Client: This site on a Capsicum glutathione transferase mixes greasy and aromatic side chains with lysines, arginine and glutamates. How does a nanobody cover the oily surface without stranding those charges away from water?

The target is: MTTSSVKLLGVWASPYVNRVEIALKIKSIESEFIQENMLNKSELLLKSNPVYKKIPVLFHDEKPICESLVILQHIDEAWPSGPSILPSDPYDRAIARFWASYIDEKWYPLIVDFTNAEGKEAKAAVQEKMSEGNLLLEEAFIKISKGKSFFGGDRIGYLDIVLGSLLGWVKAIEMMNETKILDEIKMPSLAEWDGRFCMDNVVKDIIPQPEKLVEVYRKYINRKKATSN

The starting nanobody is: EVQLVESGGGLVQPGRSLTLSCAASGFTVEYATMGWYRQAPGKQRELVALIDRLGTEYADSVKGRFTISRDNAKNSIYLQMNSLRPEDTALYYCAKINMILGHGQLDLIFYWGQGTQVTVSS

Computed backbone of the complex, before any changes:
Amino acid sequence: MTTSSVKLLGVWASPYVNRVEIALKIKSIESEFIQENMLNKSELLLKSNPVYKKIPVLFHDEKPICESLVILQHIDEAWPSGPSILPSDPYDRAIARFWASYIDEKWYPLIVDFTNAEGKEAKAAVQEKMSEGNLLLEEAFIKISKGKSFFGGDRIGYLDIVLGSLLGWVKAIEMMNETKILDEIKMPSLAEWDGRFCMDNVVKDIIPQPEKLVEVYRKYINRKKATSN
Amino acid sequence: EVQLVESGGGLVQPGRSLTLSCAASGFTVEYATMGWYRQAPGKQRELVALIDRLGTEYADSVKGRFTISRDNAKNSIYLQMNSLRPEDTALYYCAKINMILGHGQLDLIFYWGQGTQVTVSS
């Protein structure tokens, strides 16, 4: 009997690791989770991802695959008999990859910039830029979902995983700044989608609660200081 | 430009009290995550007290004796140190803590003051 070996090197609070966990669960793939300490990176991490030295790293039959978006596509290609993650149409695949890149390179970094904006005027200026990005994502959801529950249609797909895995930290940031980022008045379809995604049986036990993530952040402050000086 | 200026350190006898002050400029303390840290000779710098929008947190060794507070009008934070002990002797630093997106994941950057010396001896 031949059985594929799948191991995931990561940290449970990482939204990028959560993306891989969701994809593996969609495909019904069992994996061994290997806990990493990003404050003292392991030999395994440094050997398996020497270029970026980051988690997640997926080991498929002992071969390492790096970068969460690359790993998602690999999982979809390597286990094609499970539910599809990416669309089959080449144009729809290109659009999904475009919006994934926008989310990771523009949208999410802007939300982090909001947390670092100092004072009410600076926060208001960043918030205006966030509102523009949120409108773009709201319009993208309406167009891509075509009236269905998810970016992936009737089921969670690639863009749902990409954006949705960030929602725990987005809500933690909302709590720490006493603000709303996913505003149901300004982005009603995405706000409703947020609820459906977070309640989905594939997702609900993977993405950490925002309160837990605030605790992780505070503990990271304490641990980071103890080791960096 | 973020600047942090600590004051209020000195030489005191065990059991006495001191209040440390940190005057901030270049940002507003009301919206910041701020901390007091200390470094004894030959030891690592350690968190003593933390204040953010959600509340305060203290190291176990100082809980019940030290209190961090914020004065938004003076753009300052304070550390009230009561029942001082010889093991509290250290250089005390004010810090501003920012979240950054390092290597595609959340990380931290610290802004430090120059420190104020607290010496507790009989």
């Amino acid at each position: 009997m031949t059985t594929s070996s799948v191991k995931l090197l990561g940290v449970w609070a990482s939204p990028y690791v959560n993306r891989v966990e969701i994809a593996l669960k969609i495909k019904s793939i069992e994996s061994e989770f290997i806990q990493e300490n990003m404050l003292n990176k392991s030999e395994l991490l440094l050997k398996s991802n020497p270029v970026y030295k980051k988690i997640p790293v997926l080991f498929h039959d002992e071969k390492p695959i790096c970068e969460s978006l690359v790993i998602l596509q690999h999982i979809d290609e390597a286990w094609p008999s499970g539910p599809s993650i990416l669309p089959s149409d080449p144009y729809d695949r290109a659009i999904a990859r475009f919006w994934a890149s926008y989310i990771d390179e523009k949208w999410y970094p802007l939300i982090v910039d909001f947390t670092n904006a100092e004072g009410k005027e600076a926060k208001a200026a960043v918030q205006e830029k966030m509102s523009e990005g949120n409108l773009l994502l709201e319009e993208a959801f309406i167009k891509i979902s075509k009236g269905k529950s998810f970016f992936g249609g009737d089921r969670i797909g690639y863009l749902d995983i990409v954006l949705g895995s960030l929602l725990g930290w987005v809500k933690a940031i909302e709590m720490m700044n006493e603000t709303k980022i996913l505003d149901e008045i300004k982005m009603p379809s995405l706000a409703e989608w947020d609820g459906r995604f977070c309640m989905d049986n594939v997702v609900k036990d993977i993405i950490p609660q925002p309160e837990k993530l605030v605790e992780v952040y505070r503990k990271y402050i304490n641990r980071k200081k103890a080791t960096s000086n | 430009e973020v600047q942090l200026v600590e004051s209020g350190g000195g030489l005191v006898q065990p059991g006495r009290s001191l209040t440390l002050s940190c005057a901030a400029s270049g940002f507003t303390v009301e919206y910041a995550t701020m901390g007091w840290y200390r470094q004894a000779p030959g030891k690592q710098r350690e968190l003593v007290a933390l204040i953010d929008r959600l509340g305060t947190e203290y190291a176990d060794s100082v809980k019940g004796r030290f209190t961090i507070s914020r004065d938004n009008a003076k753009n300052s934070i304070y550390l009230q140190m009561n029942s001082l002990r010889p093991e509290d002797t250290a250089l005390y630093y004010c810090a501003k803590i920012n979240m950054i997106l390092g290597h595609g994941q959340l990380d931290l950057i610290f802004y430090w003051g120059q420190g104020t010396q607290v010496t507790v001896s009989s």

Consultant: We can judge that mutant by mutant, comparing each with the baseline, the best design so far. All structures and outcomes here are inferred by computation rather than measured. Numbering runs sequentially along each chain and follows no antibody scheme.

Client: What does F27H do?

Consultant: In CDR1, the binder's F27 rests against the target's E118. Predicted affinity is about the same with histidine, so the baseline stays. H27 touches the same glutamate, which suggests that either ring will serve.

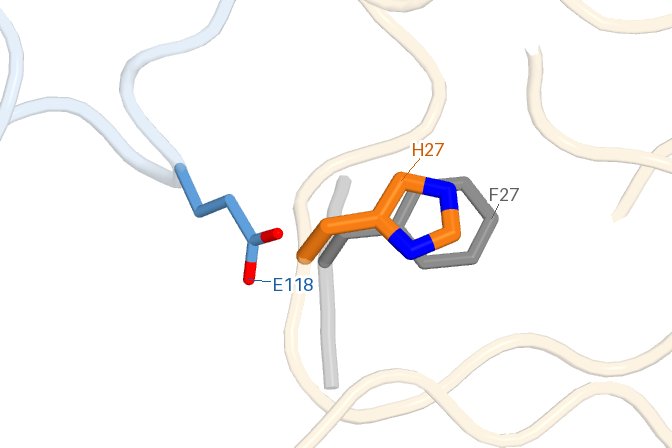
F27H beside target E118, with the old side chain gray, the new one orange and the target's residues blue. Each close-up shows one of several predicted models, with close polar atoms joined by dashes; the text counts only contacts that most of the models share.

Client: And L54Q, in CDR2?

Consultant: L54 lies against the target's M176 and V214. The mutant is a poorer predicted binder and is set aside. Its position on the target is uncertain, but a polar amide plausibly suits that greasy patch less well than leucine.

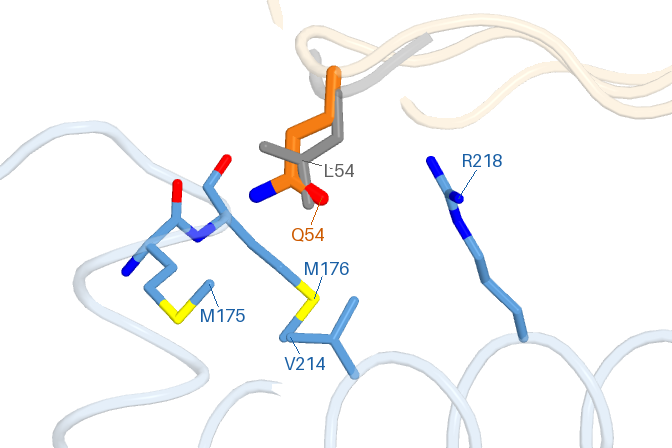
L54Q laid onto the earlier design's pose, near target M175, M176, V214 and R218.

Client: How about F27N/H103R?

Consultant: F27 touches target E118, while H103 in CDR3 leans on target K54 and forms a backbone hydrogen bond with it. The pair is predicted to bind worse. Both new residues keep their partners, but the hydrogen bond disappears. Arginine beside lysine may bring charge repulsion, although neither replacement is tested alone.

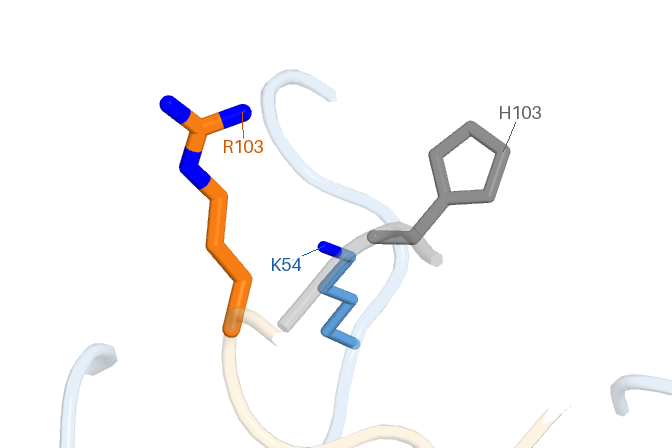
H103R near target K54, with the old binder laid onto the new pose.

Client: What happens with Q105F?

Consultant: Q105, in CDR3, only grazes the target's Y16, M38 and I55. This replacement is expected to enhance affinity, and it joins the baseline. The ring settles against target V11, A13, S14 and W169, probably burying nonpolar surface that glutamine leaves uncovered. Its neighbors adjust too: the binder's L106 trades W169 for the target's Y217 and Y220.

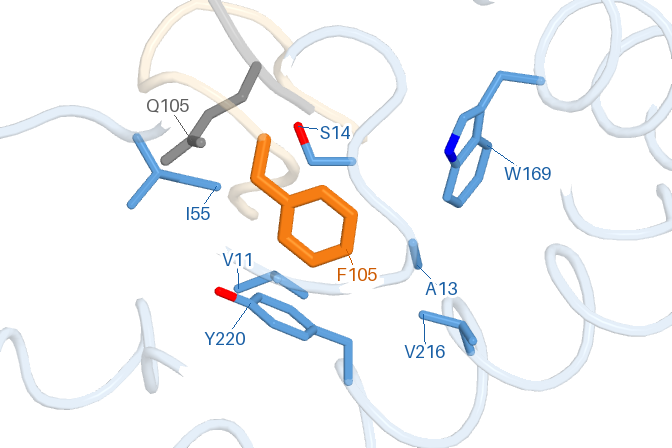
Q105F among target V11, A13, S14, I55, W169, V216 and Y220.

Client: What of L54M/G104Q?

Consultant: In this baseline, L54 contacts target M175, M176 and V214, and G104 in CDR3 just brushes target K54. The mutant is predicted to bind far worse, and it cannot be placed reliably. Methionine may fit less snugly, or the loop may need backbone angles that glycine adopts easily. The two effects cannot be separated.

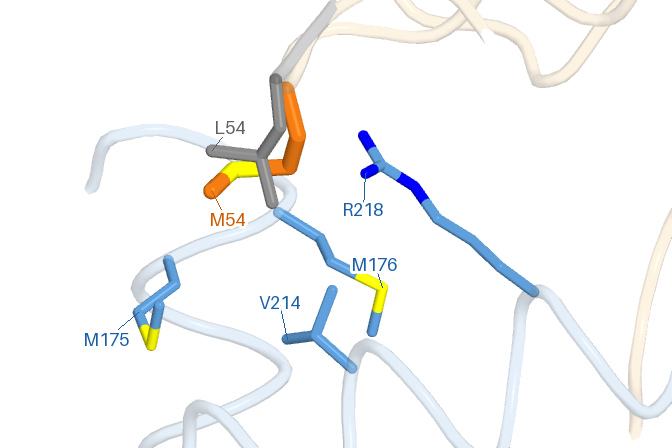
L54M laid onto the earlier design's pose, beside target M175, M176, V214 and R218.

Client: How does G102F fare?

Consultant: G102, also in CDR3, has no lasting contact with the target. Phenylalanine here is expected to reduce affinity. It finds no steady partner either, and the binder's F105 loses touch with target W169, so the added bulk may disturb the loop.

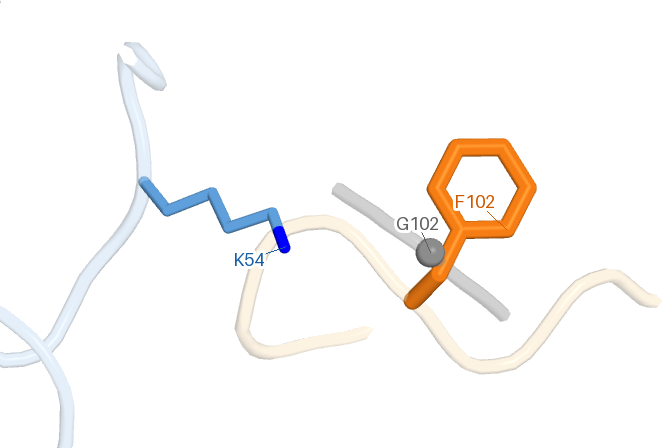
G102F shown with target K54.

Client: What about M99N/G104D, both in CDR3?

Consultant: M99 nestles against target M176 and Y217 and makes a backbone hydrogen bond to target N116, while G104 skims target K54. This is a far poorer predicted binder, with no dependable placement. Asparagine probably gives up methionine's nonpolar packing, and aspartate may strain the loop. Both mutants that replace G104 fare badly, but each carries a second replacement that could be responsible.

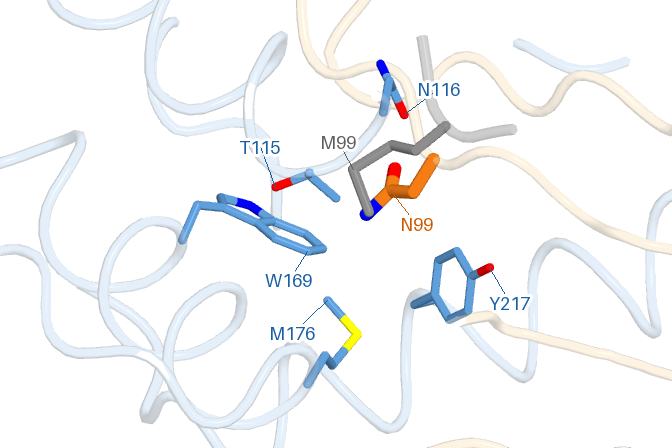
M99N among target T115, N116, W169, M176 and Y217.

Client: And G102S?

Consultant: G102 still has no regular partner on the target. Serine gives a better predicted binder, which becomes the baseline. It makes no stable contact itself, but the binder's M99, L101 and H103 pick up target V112, P109 and M38, respectively, while binder T33 loses a hydrogen bond to target Y217. A small polar residue perhaps favors a useful loop shape, though its own contacts offer no explanation.

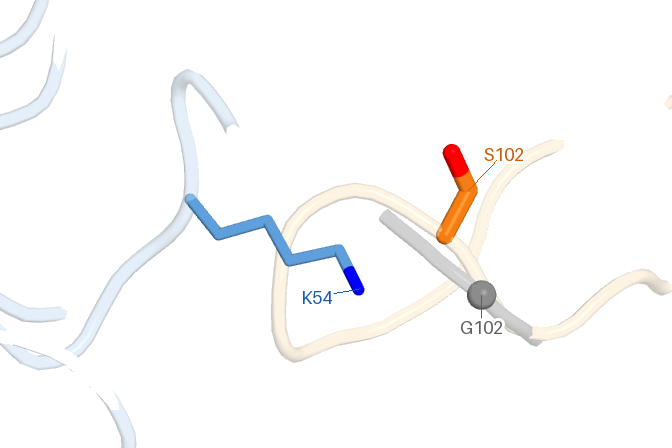
G102S shown with target K54.

Client: Where does S102D/L108V lead?

Consultant: S102 sits free of the target, whereas L108, later in CDR3, presses on target Y217, Y220, I221 and K224. The mutant is predicted to bind better, and both replacements are carried forward. D102 comes just within reach of target K54, and V108 keeps all of leucine's partners except I221. The binder's M99 also gains contact with target I173 and a backbone hydrogen bond to target Y217. Attraction between aspartate and lysine may help, or the smaller valine may let the loop settle closer. Neither can take the credit alone.

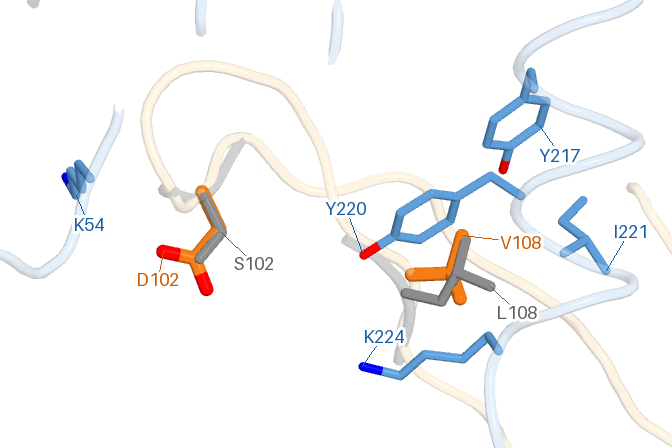
L108V and S102D with target K54, Y217, Y220, I221 and K224.

Client: What does E57Y do?

Consultant: E57, in CDR2, lies along target R218 and forms a salt bridge with it. Tyrosine is expected to reduce affinity, so glutamate stays. Y57 turns to target N222, touching it and making a hydrogen bond, and several CDR3 contacts shift. A neutral hydrogen bond apparently does not make up for the lost charge pair.

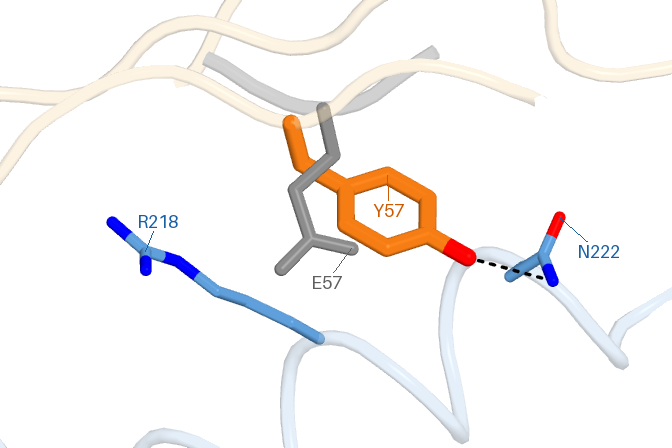
E57Y near target R218 and N222.

Client: How about L54R?

Consultant: Here L54 sits against target M176 and V214. With arginine, the design is predicted to bind far worse. R54 reaches target M175 and M176 but leaves V214, and the binder's neighboring R53 loses M176. The likely cost is a positive charge on an oily patch, close to target R218.

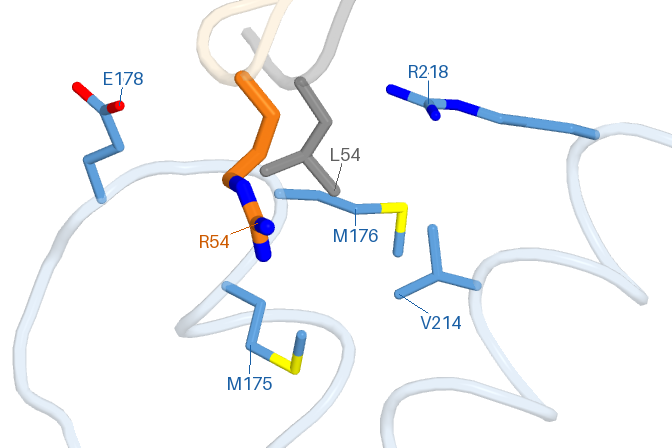
L54R among target M175, M176, E178, V214 and R218.

Client: What happens with N98T/F105Q?

Consultant: In CDR3, N98 touches target N116, and F105 covers target V11, A13, S14 and W169. The result is a poorer predicted binder. T98 keeps its contact, but Q105 abandons the ring's partners for target K54. Since Q105F helps on its own, losing the ring is the probable cause, although threonine may contribute.

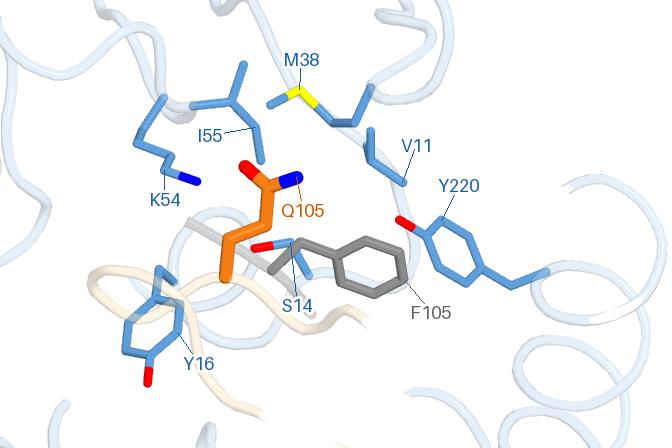
F105Q with target V11, S14, Y16, M38, K54, I55 and Y220.

Client: And D52I?

Consultant: D52, in CDR2, forms a salt bridge with target R218. Isoleucine is expected to reduce affinity greatly. It rests on target M176 and R218 but cannot pair with the charge, and the binder's E57 loses its salt bridge as well. Depriving that arginine of both acidic partners probably outweighs any added nonpolar contact.

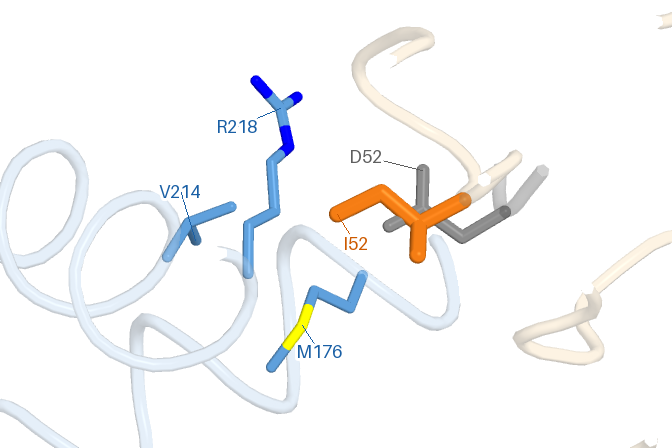
D52I beside target M176, V214 and R218.

Client: How does E57Y/V108L fare?

Consultant: E57 pairs with target R218, and V108 contacts target Y217, Y220 and K224. The combination is predicted to bind worse, leaving the baseline unchanged. Y57 exchanges the salt bridge for contact with target N222. L108 regains target I221, but the binder's M99 loses target I173 and its hydrogen bond to target Y217. That hints that valine helps seat M99, yet E57Y alone is already unfavorable and also loses that bond, so leucine's share is unclear.

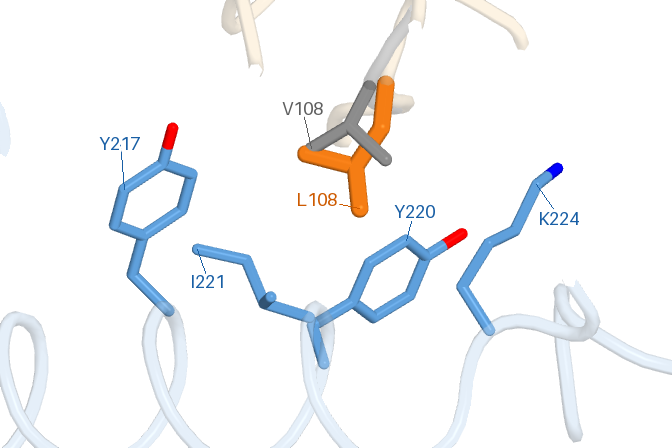
V108L among target Y217, Y220, I221 and K224.

Client: Which design comes out best overall?

Consultant: It is the one carrying G102D/Q105F/L108V relative to the start. It is predicted to bind far better than the starting nanobody, and its interface is modelled with confidence.

Its sequence is: EVQLVESGGGLVQPGRSLTLSCAASGFTVEYATMGWYRQAPGKQRELVALIDRLGTEYADSVKGRFTISRDNAKNSIYLQMNSLRPEDTALYYCAKINMILDHGFLDVIFYWGQGTQVTVSS

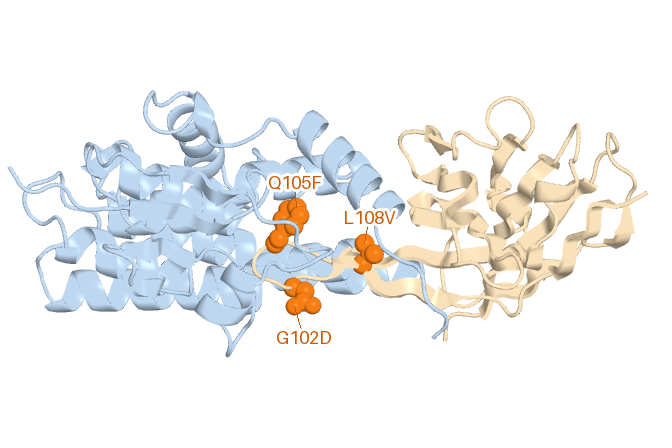
The whole final complex, with the target pale blue, the binder pale orange and the side chains that differ from the start as orange spheres.

Client: So what does this target want from a binder?

Consultant: The predictions favor nonpolar side chains on its oily patches and opposite charges beside its charged residues. In CDR2, that means acids at 52 and 57 for target R218, and leucine at 54 against target M176 and V214. In CDR3, they favor phenylalanine at 105 against target V11, A13, S14 and W169, and a small polar residue at 102, either serine or, together with valine at 108, aspartate.

Keeping the binder's M99, H103 and G104 looks prudent, though that evidence comes only from paired replacements. Its L101, L106 and D107 also carry modelled contacts, as does R53 with its salt bridge to target E178, but none of these is varied. The predictions argue against glutamine or arginine at 54, a bulky ring at 102, and trading either salt bridge to target R218 for extra packing.